# Designing a minibinder for an Aquimarina DUF4251 protein

The target is a DUF4251 domain-containing protein from Aquimarina.

Target sequence: MNYLFKLLIISSFIGVVSCKSSEVTNQKKADQFVKLQELIESKSYQIDINAIYPFNTAATTQVLNNILFQTGNSAARIDVRGNGNYIKISDDKVKANLAFFGERQISGNYGRTDGGIQLDDSVQKYTVTKNDKKKTLSIKFNANDGIENFSVTIIASINMRVSIGVNSSHLNRISYDGTIETLEEGFNDL

Starting binder: SPRVRITPSGSLELEYNGKLLVLSYASKEIFREQIQDEAKGLLKVIDDEELKKELIEAVKEFLKKQ

Every structure and binding outcome here is a computed prediction, and none has been measured.

## 1. S11E and E38D

Does the binder lose predicted affinity with the substitutions S11E and E38D? Yes, a great deal, and the starting design remains the running best.

S11, on the binder's second strand, hydrogen-bonds to the target's D114 and G115 backbone, while E38, on the binder's helix, lies against target I67. The mutant cannot be placed reliably on the target. Glutamate may be repelled by D114, but the shortening at position 38 could also contribute.

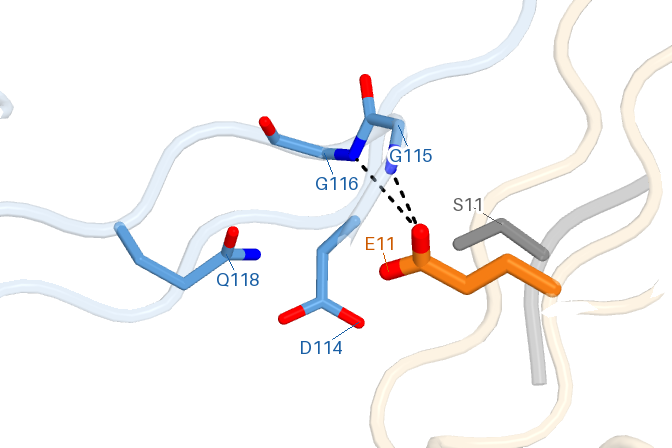
S11E beside target D114, G115, G116 and Q118, with the old side chain gray, the new one orange and the target's residues blue. Here and below, any dashes link polar atoms that lie close in one sampled model; the text follows the consensus of the predictions, so the two can differ.

## 2. S24D and L42Q

Is the S24D, L42Q mutant predicted to bind more strongly, more weakly or about the same? Far more weakly.

The binder's third strand pairs with the target's backbone, and there S24 bonds to target F100 and G116 while nestling against G115. Helix residue L42 touches target I67. The mutant has no dependable bound structure. A charge in a snug site or a polar group against isoleucine could each be costly.

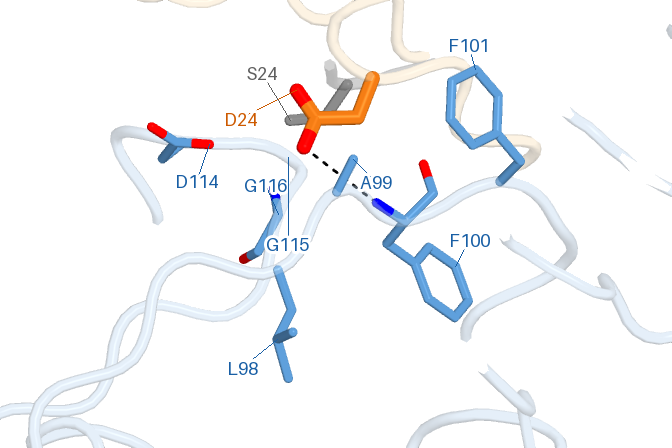
S24D with target F100, D114, G115 and G116.

## 3. P8Q and S24Q

Do P8Q and S24Q make the binder less effective in the prediction? Yes, much less.

Binder loop residue P8 only grazes target T113, and Q8 makes no lasting contact. Q24 keeps the bonds to target F100 and G116 and reaches D114, but the binder's S11 loses its bonds to D114 and G115. The longer side chain may crowd this loop, although removing proline could also reshape the binder's turn.

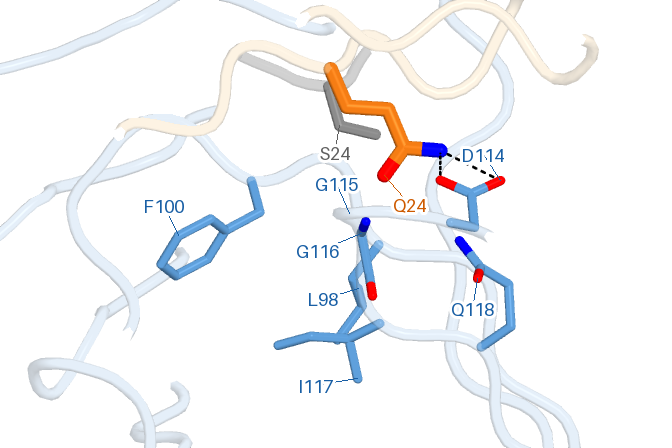
S24Q with target F100, D114, G115 and G116.

## 4. L21K and I30L

Is it true that the L21K, I30L mutant and the running best are predicted to bind about equally? No, the mutant binds far worse.

L21, on the binder's third strand, rests against target L64 and G102, and helix residue I30 meets target N83. No trustworthy complex emerges for the mutant. Lysine's charge in nonpolar surroundings is the likelier cause, but neither substitution is tested alone.

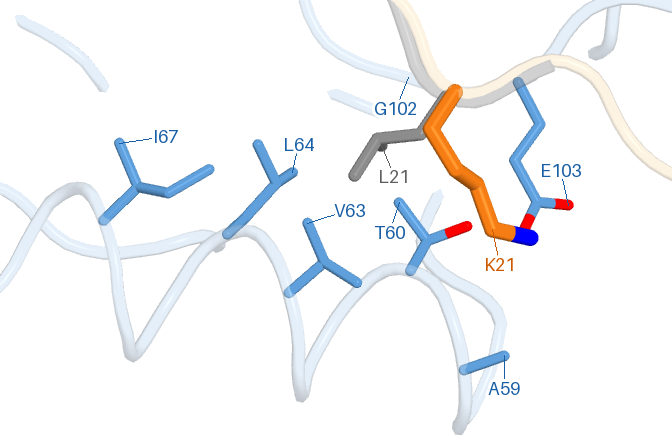
L21K among target T60, V63, L64 and G102.

## 5. A26G

Does A26G cost the binder predicted affinity? No, affinity is preserved, and the running best stands.

A26, in the loop after the binder's third strand, touches target N97, L98 and A99. Glycine gives up that packing but keeps the backbone hydrogen bond to N97, suggesting that the methyl group adds little.

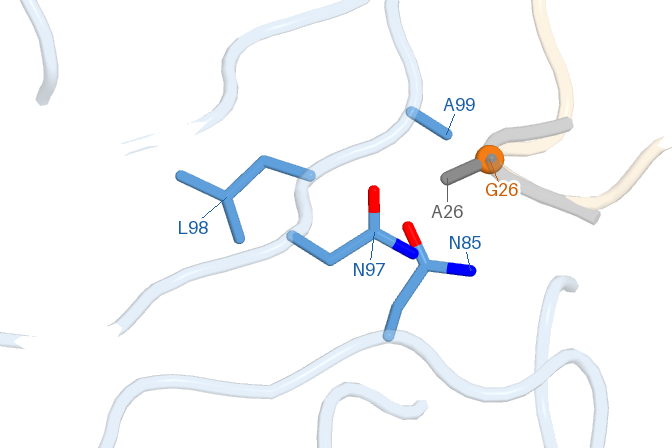
A26G beside target N97, L98 and A99.

## 6. E13Q and L42T

Where does the E13Q, L42T mutant fall in predicted binding: stronger, weaker or unchanged? Weaker, by a wide margin.

On the binder's second strand, Q13 bonds to target N109 as E13 did, and on the helix T42 still touches target I67. Elsewhere, the binder gains contacts with the target's A59, V63 and L64 but loses some with T113, D114 and N97. These shifts do not clearly explain so large a drop.

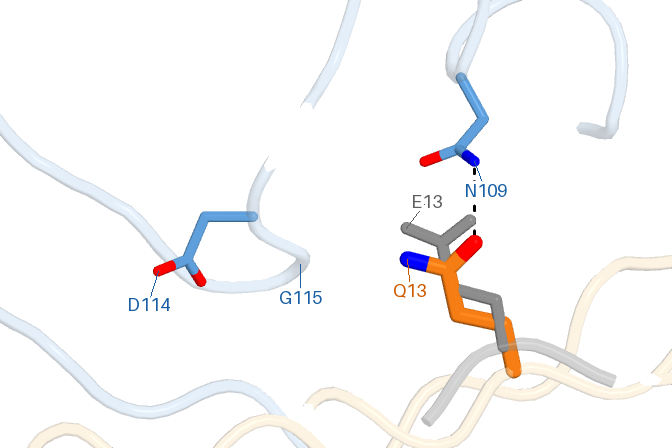
E13Q with target N109, D114 and G115.

## 7. V45N

Does V45N leave the binder less effective at its target? No, it is predicted to be equally effective, and the substitution is not kept.

V45, on the binder's helix, touches target V63 and N66. Asparagine lets go of V63 and adds a hydrogen bond to N66, apparently an even exchange of nonpolar contact for polar.

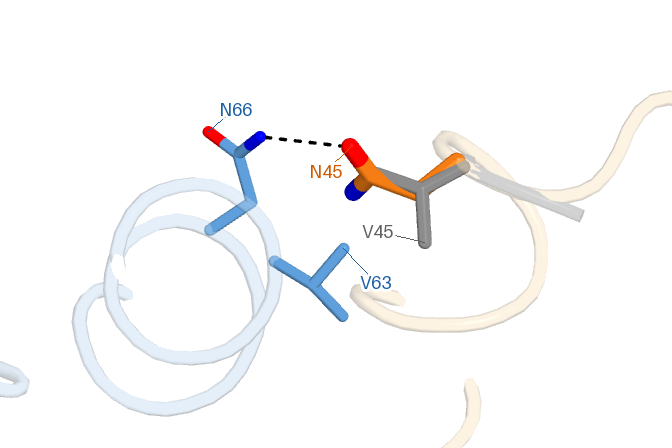
V45N beside target V63 and N66.

## 8. K19R and L21I

Would you expect the K19R, L21I mutant to match the running best? It is predicted to bind better, and it becomes the new running best.

Both positions lie on the binder's third strand. R19 keeps lysine's salt bridge to target E103. Isoleucine, which branches nearer the backbone than leucine, moves position 21's contacts from target L64 and G102 to T60 and V63. The binder's V22 also gains contact with target R104. The strand may sit better, but the credit belongs to the pair.

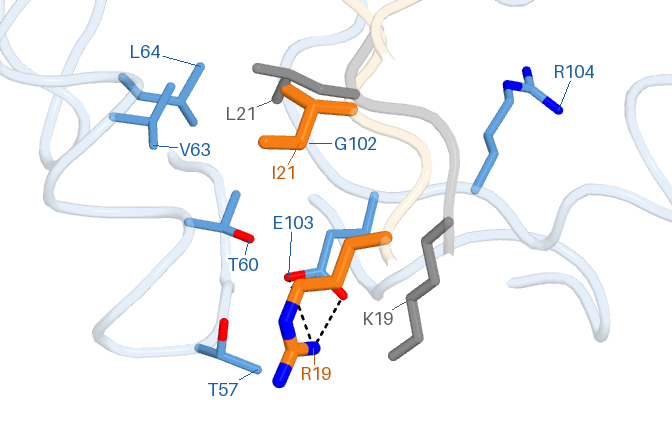
L21I and K19R with target T60, V63, L64, G102 and E103.

## 9. R5A and I30A

Is predicted affinity lost with R5A and I30A? Yes, so both are left behind.

R5, on the binder's first strand, bonds to the backbone of target R112, which alanine cannot reach. Helix residue A30 still touches target N83. The binder also loses hydrogen bonds from T7 to target T113 and from Y25 to target N85. Trimming both side chains may loosen these edges of the interface.

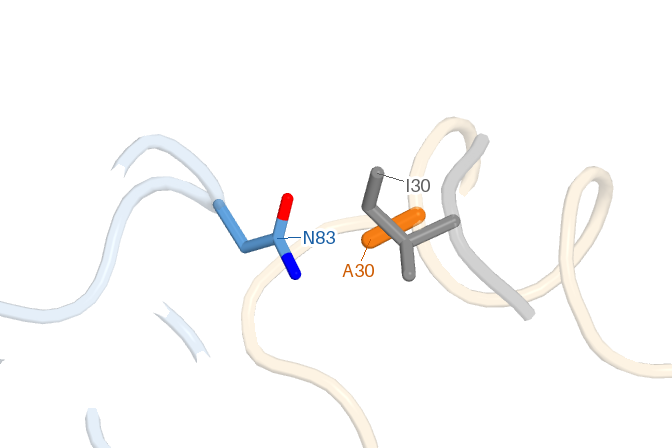
I30A beside target N83.

## 10. Q34R

Should Q34R be sorted as a stronger binder, a weaker binder or no change? It is predicted to be stronger, and joins K19R and L21I in the running best.

Arginine lies against target T71, as glutamine did. The new contacts come from the binder's E38, one helical turn away, which now touches and hydrogen-bonds to T71. Arginine may help orient that glutamate, or suit the charge of nearby target D79, though no salt bridge to D79 is seen.

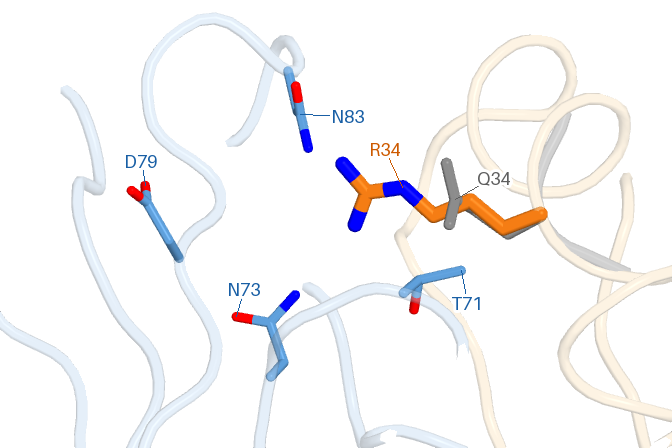
Q34R with target T71, N73, D79 and N83.

## 11. S9Y and L20I

Do S9Y and L20I reduce the binder's predicted effectiveness? No, it is about equal, and the running best is unchanged.

In the binder's loop, tyrosine replaces serine's hydrogen bonds to target T113 and D114 with surface contact. On the third strand, I20 keeps the backbone bond to target R104 and the contact with I106, but trades N109 for S107. The binder's R5 and S11 lose their bonds to target R112 and D114, respectively, so those bonds seem dispensable in this setting.

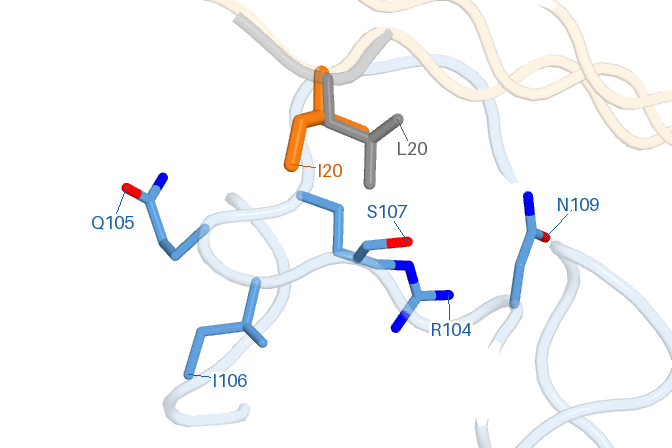
L20I with target R104, I106, S107 and N109.

## 12. A26W

True or false: the A26W mutant and the running best bind about equally in the prediction? False, the mutant binds far worse.

Tryptophan spreads across target N97, D114, G116, I117 and Q118. However, its backbone bond to N97 is gone, as is the bond from the binder's Y25 to target N85. The large ring probably pushes the binder's loop out of place, at a cost the added contact cannot repay.

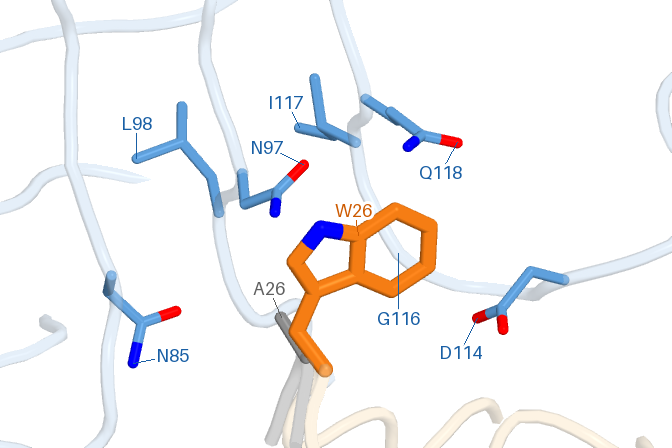
A26W with target N85, N97, D114, G116, I117 and Q118.

## 13. L23S and L42V

Does the L23S, L42V mutant give up predicted affinity? No, it holds about level, and is not carried forward.

L23, on the binder's third strand, touches target I67 and F101, whereas serine reaches only F101. Helix residue V42 stays against I67. The binder's I21 picks up target L64, which may partly compensate. Valine resembles the earlier threonine in shape but is nonpolar, hinting that polarity matters more than size at position 42, though the accompanying substitutions differ.

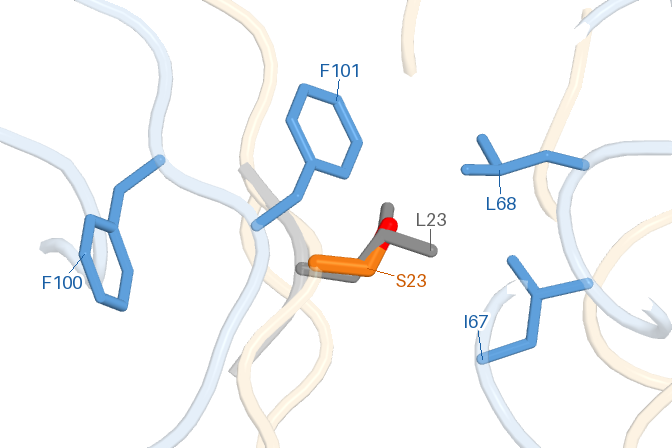
L23S with target I67, L68, F100 and F101.

## 14. A26Q and E38Y

Stronger, weaker or unchanged: what is predicted for A26Q with E38Y? Much weaker binding.

Q26 keeps the backbone bond to target N97 and adds hydrogen bonds to N97 and L98, yet the binder's Y25 again loses its bond to target N85. Y38 touches target I67 and L68 but abandons T71. Either a crowded loop or the missing T71 bond could be responsible.

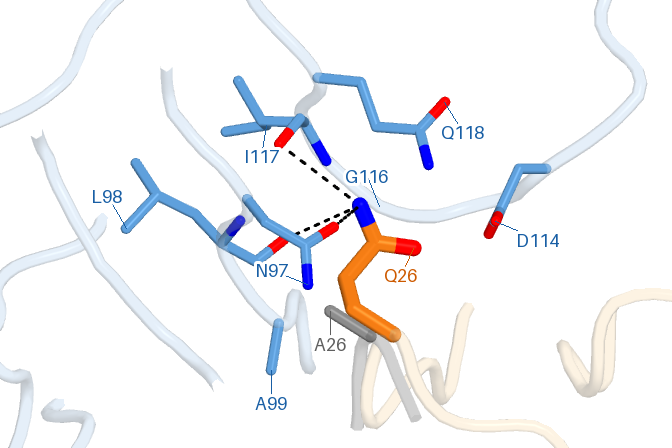
A26Q with target N97, L98, A99 and G116.

## 15. L23I

Does L23I make the binder any less effective? No, predicted binding is about the same, and the running best stays.

Isoleucine retains leucine's contacts with target I67 and F101 and adds L64. Together with the serine mutant, this suggests that position 23 is forgiving.

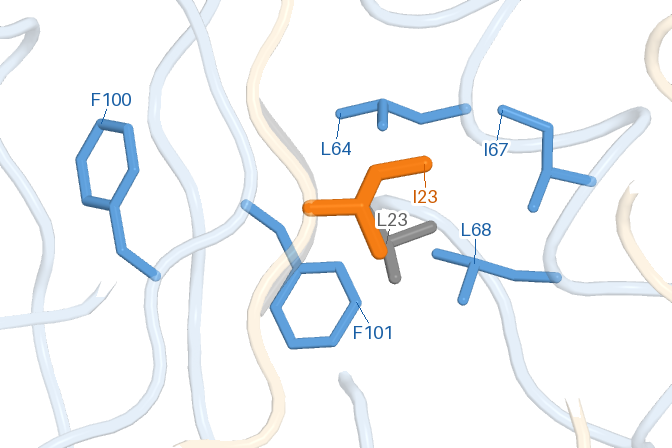
L23I with target L64, I67 and F101.

## What this target wants

The best design overall carries K19R, L21I and Q34R. It is predicted to bind better than the start, with a confidently modelled interface.

Final binder: SPRVRITPSGSLELEYNGRLIVLSYASKEIFRERIQDEAKGLLKVIDDEELKKELIEAVKEFLKKQ

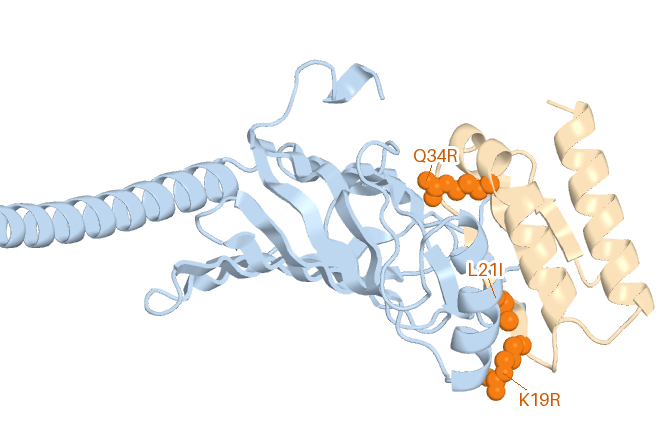
The final complex, with the target pale blue, the binder pale orange and the side chains that differ from the start as orange spheres.

The predictions favor a binder strand whose positions 20, 22 and 24 pair with the target's backbone at R104, G102 and F100. Along it, they favor a positive residue at 19 facing target E103 and a nonpolar one at 21, with arginine and isoleucine the best pair tried.

On the binder's helix, they favor arginine at 34 and glutamate at 38 beside target T71, and probably a nonpolar residue at 42 against target I67. Binder positions 23 and 45 appear more flexible.

Near the target's D114 to G116 loop, the predictions favor keeping serine at binder positions 11 and 24, although the larger or acidic replacements all came with a second substitution. At binder position 26, they favor alanine or glycine. Avoid bulk there, and be wary of lysine at 21 or of trimming positions 5 and 30 together. Extra contacts alone do not ensure stronger predicted binding.